# A nanobody against a Sigma-70-like protein, edit by edit

The starting design was a 123-residue nanobody that set all three CDR loops against a largely helical Sigma-70-like protein from Actinomycetes.

Target sequence: MDREHLIDRLPEGLATALRLDDAGQDHEVIATALGIPIESVPVLLEVANGKLTRLAAGDDAALVNEDCNDNTTGAR

Starting nanobody: QVQLQESGGGLVQAGGSLRLSCAASGRTIGLSEMGWFRQAPGKEREFVTAIHLRSGKTNYADSVKGRFTISRDNAKNTAYLQMNSLKPEDTAVYYCAGGYSSGSYTEESFAYWGQGTQVTVSS

Predicted structure:
């Protein structure tokens, strides 16, 4: 799953922050767009990227489960 | 969870060049910034340069501007540091760092670190 598809699955505020940051916008621009203090932008980006990573991992697990028979209990 | 591995350090004469590499592995989809810090003996670790992996936006410490160039190869999850016109004061252990685009370039702003590679510049 590419990054842009994963970003689409985030809550709107997190997705907006990542898109602006990926485009090279300063944190002041991101803060203004979201109506938040500039000091909150670093933590927001960390949270957003963490959720993106978890979505990517969960997406891989979900895809494997859908493609495989559900009796994979021997694997762990 | 991201692992960083540096390579390319060594001994070089003043005026010479070296290229450092830092390969990122693990769960790298959320990694948005890579950079380099350095630490000379008896000194605090200091920022050298960073690059945003998506936008390509770079930042350099004043002491290295015009001499050092950071780049990345997203297909290889690798950042490179080209160091030209090296001076004895560039002698340090160079550490690769990775993070989430903090807007500040302090040690605390980066979540992931390599083990470091020694660069020694003889006069």
């Amino acid at each position: 799953m590419d990054r842009e598809h994963l970003i689409d699955r985030l809550p709107e505020g997190l997705a907006t922050a990542l898109r602006l940051d990926d485009a090279g916008q300063d944190h002041e621009v991101i803060a203004t767009a979201l109506g938040i203090p500039i000091e909150s932008v670093p933590v927001l980006l960390e949270v957003a990227n963490g959720k993106l990573t978890r979505l990517a991992a969960g997406d891989d697990a979900a895809l494997v489960n859908e493609d495989c028979n559900d009796n994979t209990t021997g694997a762990r | 969870q991201v692992q960083l591995q540096e390579s390319g350090g060594g001994l070089v004469q003043a005026g010479g060049s070296l290229r450092l590499s830092c390969a990122a592995s693990g769960r790298t989809i959320g990694l948005s910034e890579m950079g380099w810090f350095r630490q000379a003996p008896g000194k605090e670790r200091e920022f050298v340069t960073a690059i945003h992996l998506r936008s390509g936006k770079t930042n350099y410490a004043d002491s290295v501007k015009g001499r050092f160039t950071i780049s990345r190869d997203n297909a290889k999850n690798t950042a490179y540091l080209q160091m030209n016109s090296l001076k004895p004061e560039d002698t340090a252990v160079y550490y690769c760092a990775g993070g989430y685009s903090s807007g500040s370039y302090t040690e605390e702003s980066f979540a992931y670190w390599g083990q470091g590679t020694q660069v020694t510049v003889s006069s």

CDR1 lay against target Arg3 and Thr53, CDR2 followed the acidic stretch from target Asp21 to Asp26, and CDR3 reached target His27, Glu46 and Asn49. Numbering is sequential along each chain, rather than by an antibody scheme.

All structures and binding outcomes here were predicted by computer, not measured. Each variant was built from, and compared with, the best design so far, called the parent sequence. Edited residues always belong to the nanobody.

## The loops around target Arg3 and Asp21

The first variant combined p.Ile29Thr and p.Ser55Asp. Ile29 had packed against target Arg3 and Thr53 and hydrogen-bonded to Arg3 through its backbone, while Ser55 shared a backbone hydrogen bond with target Asp22. Predicted affinity fell sharply, and no reliable pose emerged. Lost hydrophobic bulk or added charge beside an acidic patch could have been responsible.

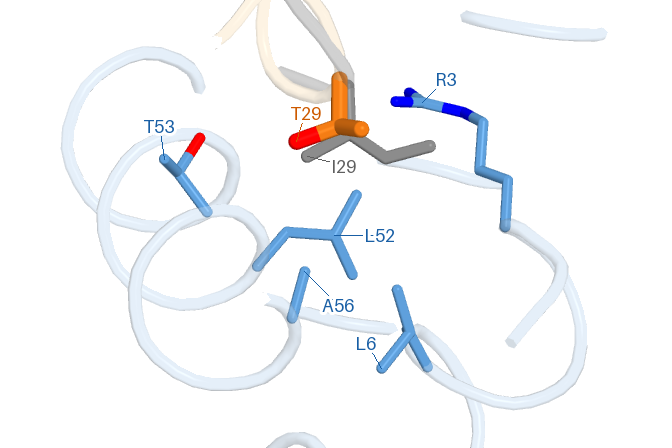
The p.Ile29Thr edit overlaid on the parent's pose near target Arg3, Leu6 and Thr53, with the old side chain gray, the new one orange and target residues blue. Each close-up shows one of several predicted models, with close polar atoms joined by dashes; the text counts only contacts that most of the models share.

Next, p.Arg54Asn replaced an arginine that rested on target Arg3 and Asp22, close to the like charge of Arg3. It was predicted to weaken binding. Asn54 kept both contacts and added a hydrogen bond to Asp22, so the contacts did not explain the loss, though side-chain size may have mattered.

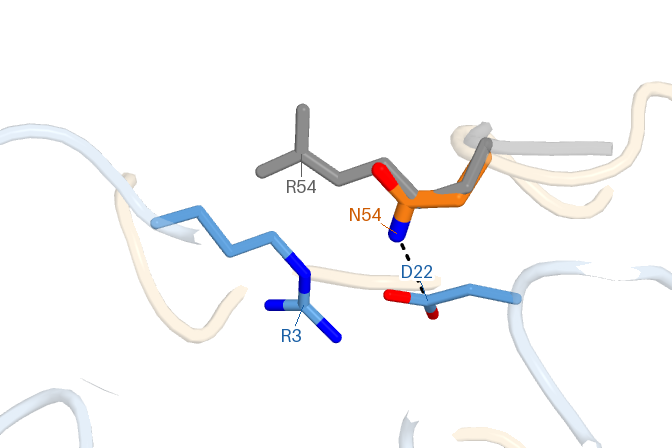
The p.Arg54Asn edit beside target Arg3 and Asp22.

In CDR3, p.Ser101Glu altered a serine that hydrogen-bonded to target Asp21 and, through its backbone, to target His27. The variant came out far behind in the prediction, with no convincing placement. A longer, negative side chain probably sat poorly near Asp21.

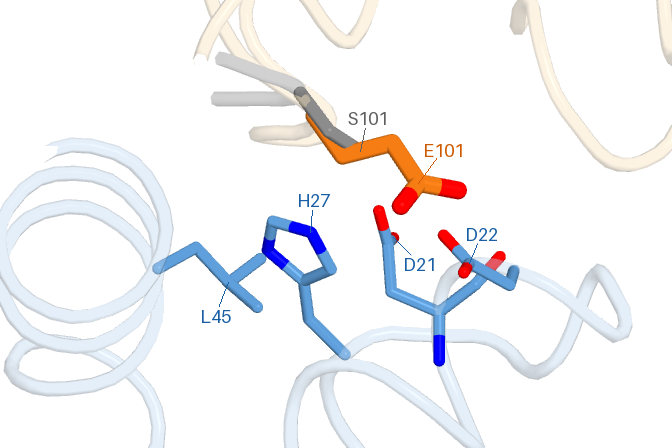
The p.Ser101Glu edit overlaid on the parent's pose near target Asp21 and His27.

Then came p.Glu33Thr with p.Arg54Tyr. Glu33 had no steady contact, and Arg54 lay on target Arg3 and Asp22. Predicted affinity rose, and this variant became the parent sequence. Thr33 made no steady contact either, while Tyr54 kept both partners without the positive charge. Elsewhere, nanobody Arg27 gained a salt bridge to target Asp60, Ile29 traded target Thr53 for Leu6, and Ser101 lost its bond to target Asp21. Relieved repulsion was plausible, but neither edit was tried alone.

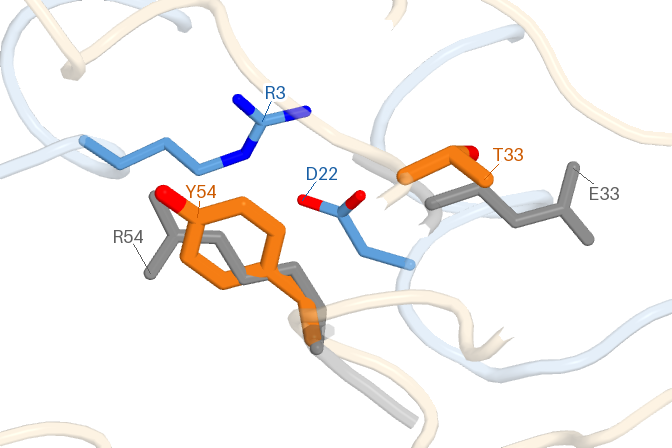
The p.Arg54Tyr and p.Glu33Thr edits, with target Arg3 and Asp22.

With p.Ile29Leu, an isomer replaced the residue now packed against target Arg3 and Leu6. Predicted affinity was much lower. Leu29 kept the backbone bond but packed on target Leu6 and Ala56, and the salt bridge to target Asp60 disappeared. Isoleucine's particular branching seemed to matter.

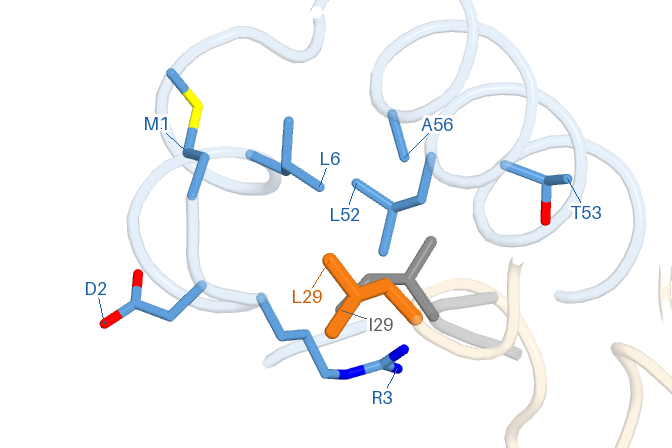
The p.Ile29Leu edit among target Arg3, Leu6 and Ala56.

The edit p.Tyr54Thr removed the ring lying on target Arg3 and Asp22. It was predicted to impair binding. Thr54 touched both and hydrogen-bonded to Asp22, but nanobody His52 and Ser55 lost their contacts with that aspartate. As with asparagine, a new hydrogen bond apparently could not replace a large side chain.

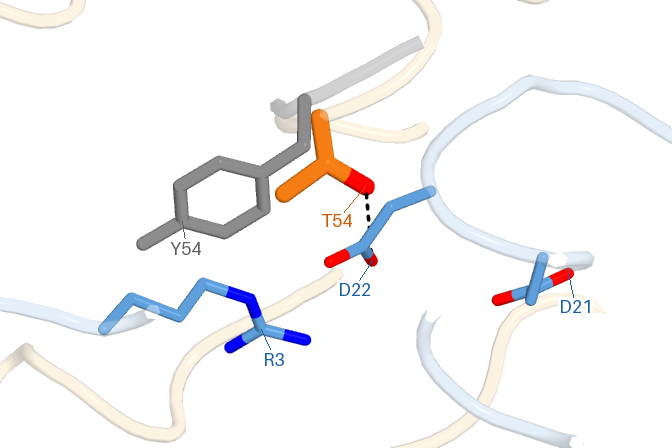
The p.Tyr54Thr edit near target Arg3, Asp21 and Asp22.

## The CDR3 serines and their partner loops

Ser102 hydrogen-bonded to target Asp21 and His27 in the parent sequence, and p.Ser102Gly took away its side chain. Predicted affinity dropped steeply. Gly102 only grazed target Pro42 and Glu46, and neighbouring Ser101 lost its hold on both. The hydroxyl probably anchored the loop.

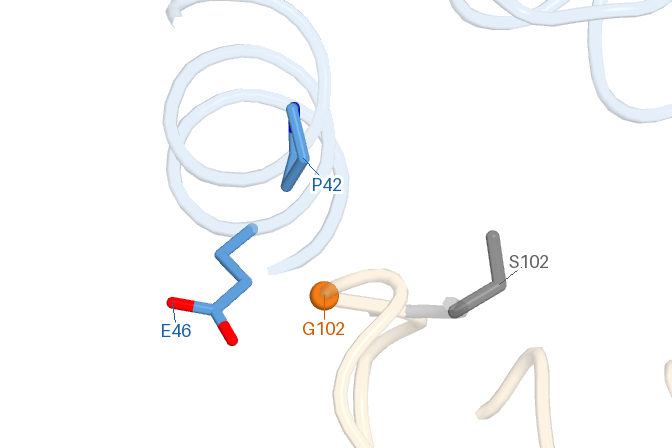
The p.Ser102Gly edit near target Pro42 and Glu46, with the parent overlaid on the new pose.

Another variant paired p.Ile29Ala with p.Ser101His. Ile29 packed against target Arg3 and Leu6, while Ser101 touched target Glu46 and bonded to the backbone of target Pro42. The pair was predicted to weaken binding greatly. Ala29 retained only its backbone bond, His101 found no steady partner, and Ser102 lost its bond to target His27. Either edit could have done the damage.

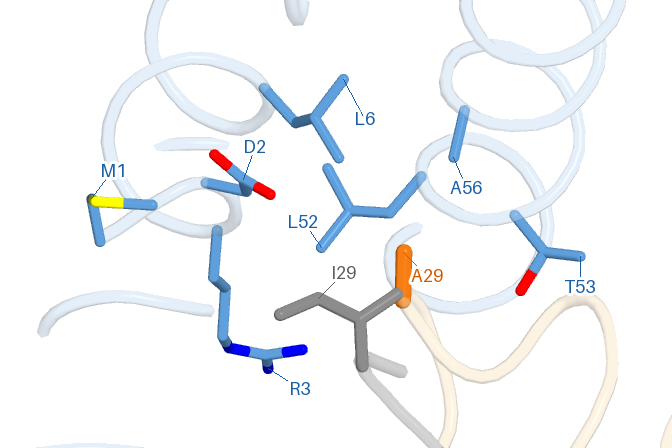
The p.Ile29Ala edit near target Arg3 and Leu6.

Two serines grew together in p.Ser32Trp and p.Ser102His. Ser32 had hydrogen-bonded to target Asn49, and Ser102 to target Asp21 and His27. This variant fell far behind in the prediction and had no dependable pose. One or both rings may have been too bulky.

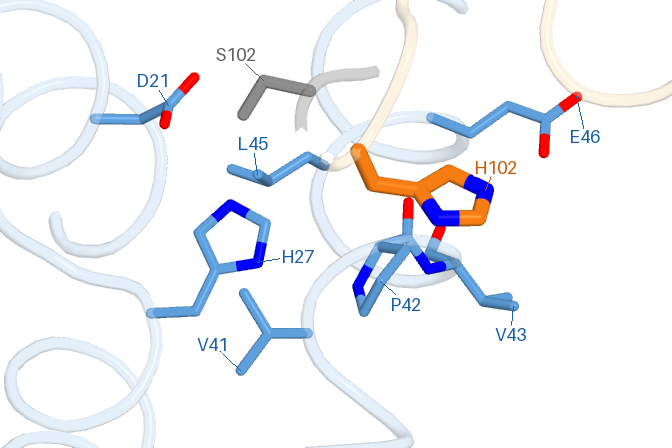
The p.Ser102His edit overlaid on the parent's pose near target Asp21, His27 and Leu45.

The combination of p.Tyr54Asn and p.Ser101Leu altered the contacts with target Arg3 and Asp22 and with target Pro42 and Glu46, respectively. Predicted affinity was far lower, and the binding position was uncertain. Both edits echoed earlier losses, shrinking position 54 and enlarging position 101, but their shares could not be separated.

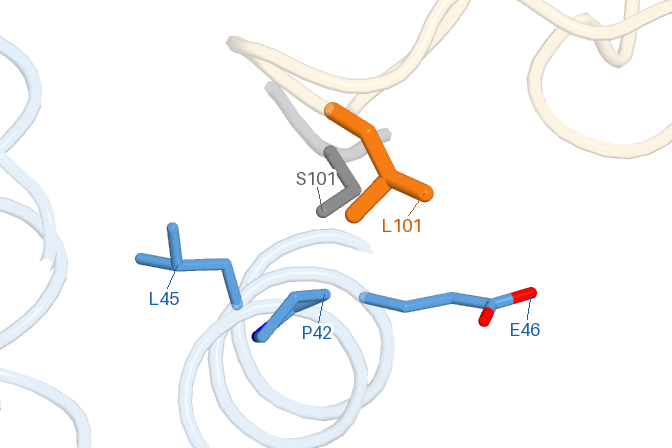
The p.Ser101Leu edit near target Pro42, Leu45 and Glu46.

## CDR2 along the acidic stretch

His52 hydrogen-bonded to target Asp21 and packed against Asp21 and Asp22 before p.His52Lys replaced it. The edit was predicted to impair binding severely, leaving no trustworthy pose. Although lysine complements acids in charge, it probably could not reproduce the ring's shape and bonding geometry.

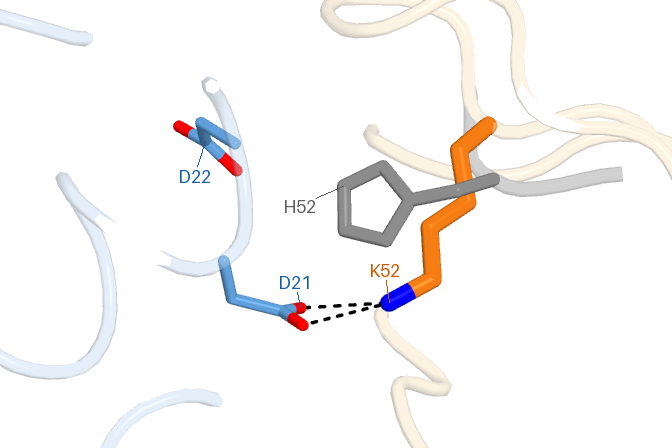
The p.His52Lys edit beside target Asp21 and Asp22.

Further along, p.Lys57Glu reversed the charge of a residue that formed a salt bridge with target Asp26 and a hydrogen bond with the backbone of target Gly24. Predicted affinity fell a long way. Glu57 made neither interaction and merely brushed Gly24, consistent with repulsion from Asp26.

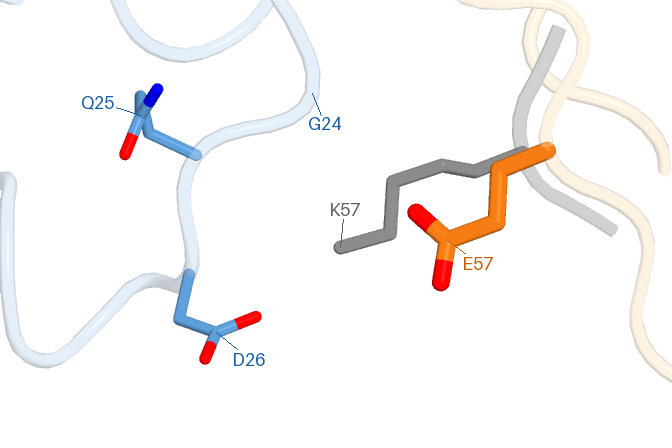
The p.Lys57Glu edit near target Gly24 and Asp26.

## The helix bearing target Asn49

Tyr100 lay on target Glu46, Asn49 and Gly50, with a backbone hydrogen bond to Asn49, and p.Tyr100Gly removed its side chain entirely. Predicted affinity was essentially unchanged, so the parent sequence stayed. Gly100 kept the bond to Asn49 and added a backbone bond with Glu46. The ring was apparently dispensable, or the new bond compensated.

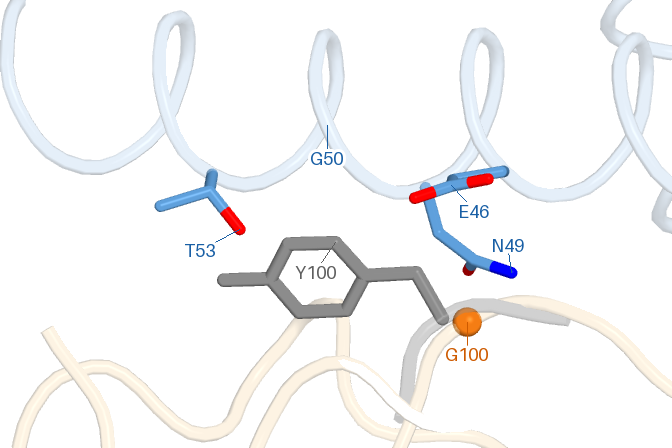
The p.Tyr100Gly edit against target Glu46, Asn49 and Gly50.

At the same site, p.Tyr100Leu put an aliphatic side chain where the ring met those three residues. It was predicted to strengthen binding and was carried forward into the parent sequence. Leu100 kept the packing on target Glu46 and Asn49 and the backbone bond, while Ile29 regained target Thr53 and Ser101 packed against target Pro42. Leucine may have let the loops settle closer while still covering the helix.

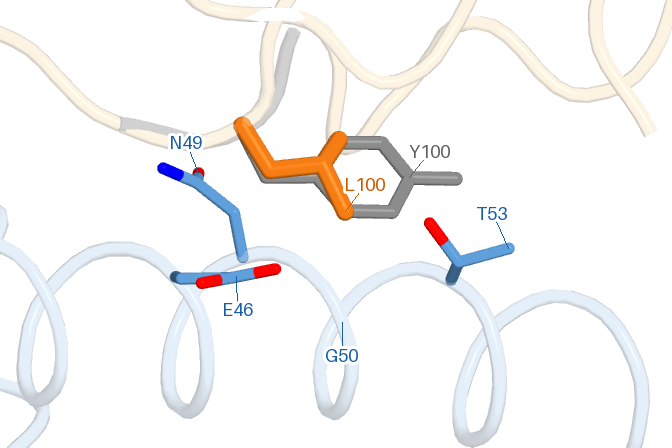
The p.Tyr100Leu edit against target Glu46, Asn49 and Gly50.

In CDR1, p.Arg27Lys came with p.Ser32Asp. Arg27 had rested on target Thr53 and Ala57 and formed the salt bridge to target Asp60, while Ser32 bonded to target Asn49. The variant came out far behind in the prediction and lacked a credible pose. Lysine's shorter reach or aspartate's added charge might have explained it.

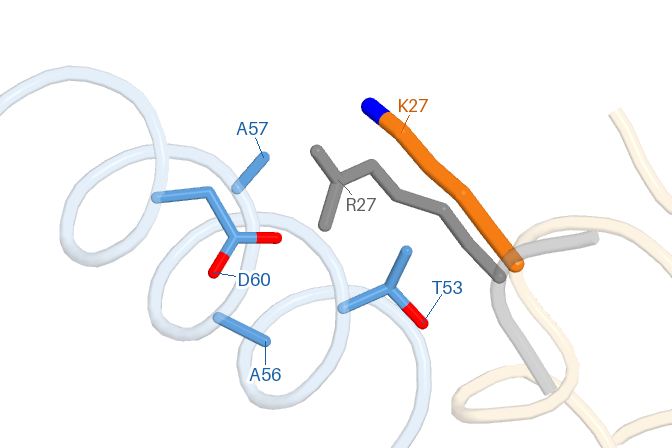
The p.Arg27Lys edit overlaid on the parent's pose near target Thr53, Ala57 and Asp60.

Then p.Leu100Gln made the side chain on target Glu46 and Asn49 polar. Predicted affinity was lower. Gln100 kept the same contacts, so these offered no explanation, but partly burying an amide without a new hydrogen bond may have been costly.

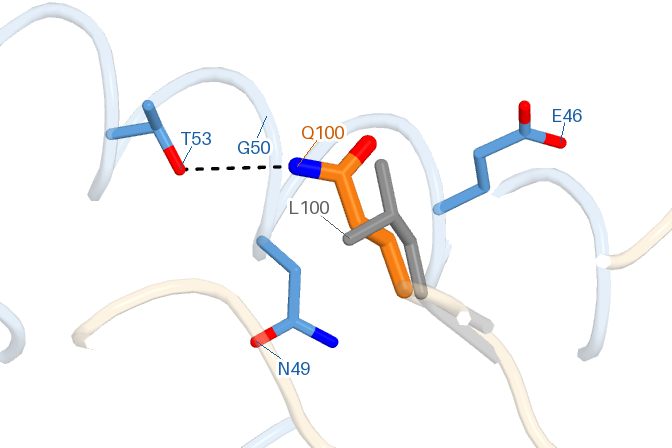
The p.Leu100Gln edit beside target Glu46 and Asn49.

## Around target Asp21 and Asp22

The edit p.Ser55Ile changed the serine whose backbone bonded to that of target Asp22. It was predicted to weaken binding drastically, and no pose could be trusted. A bulky, beta-branched residue may have crowded the target or distorted this CDR2 turn.

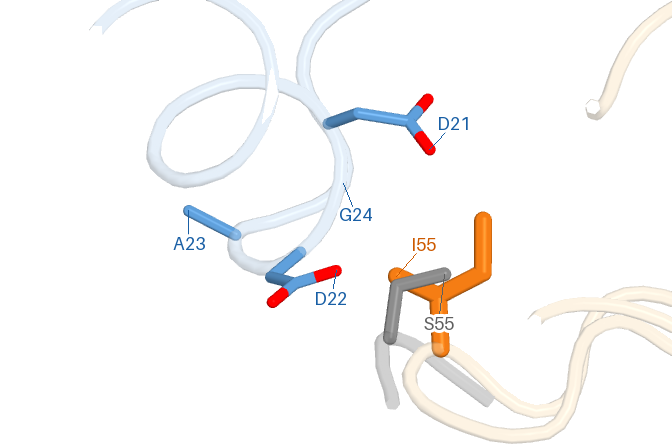
The p.Ser55Ile edit near target Asp22, Ala23 and Gly24.

On its own, p.Ser102His replaced the serine bonded to target Asp21 and His27. Predicted affinity fell heavily. His102 still bonded to Asp21 and reached His27 through its backbone, but Ser32 lost target Asn49, and His52 and Ser55 lost target Asp22. The ring probably made room by displacing the other loops.

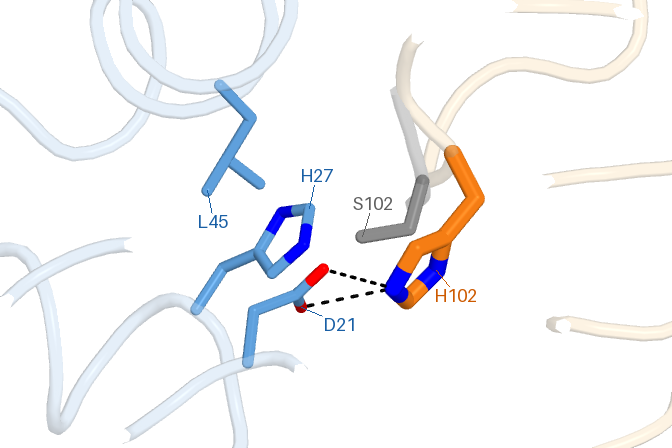
The p.Ser102His edit among target Asp21, His27 and Leu45.

## What the target wants

The best design carried p.Glu33Thr, p.Arg54Tyr and p.Tyr100Leu. Its predicted affinity was far higher than the starting design's, and its interface was modelled with confidence.

Final nanobody: QVQLQESGGGLVQAGGSLRLSCAASGRTIGLSTMGWFRQAPGKEREFVTAIHLYSGKTNYADSVKGRFTISRDNAKNTAYLQMNSLKPEDTAVYYCAGGLSSGSYTEESFAYWGQGTQVTVSS

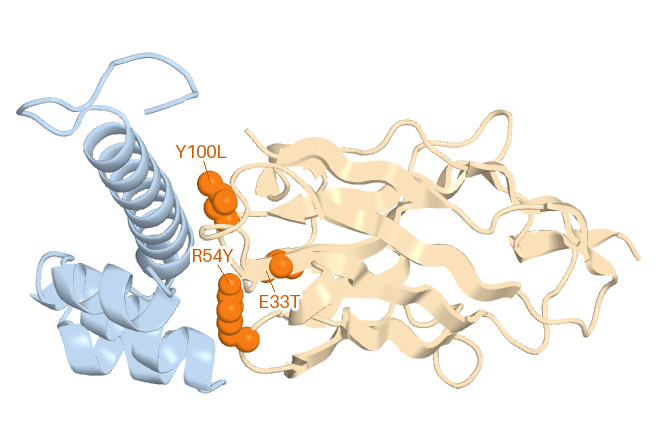
The final complex, with the target pale blue, the nanobody pale orange and side chains that differ from the start as orange spheres.

Along the target's acidic stretch, the predictions favored histidine at nanobody position 52, a large uncharged tyrosine at 54, a small serine at 55 and a positive lysine at 57. In CDR1 they favored isoleucine at 29, against target Arg3, Leu6 and Thr53. Arg27 and Ser32 also held contacts, although neither was edited alone. In CDR3 they favored nonpolar leucine at 100 and serines at 101 and 102, the latter linking target Asp21 and His27.

The predictions argued against negative charge near the target's aspartates, bulk in place of the interface serines, glycine at 102, and small polar residues at 54. Even a swap as mild as isoleucine to leucine at 29 was disfavored, and an extra hydrogen bond was no guarantee of stronger predicted binding.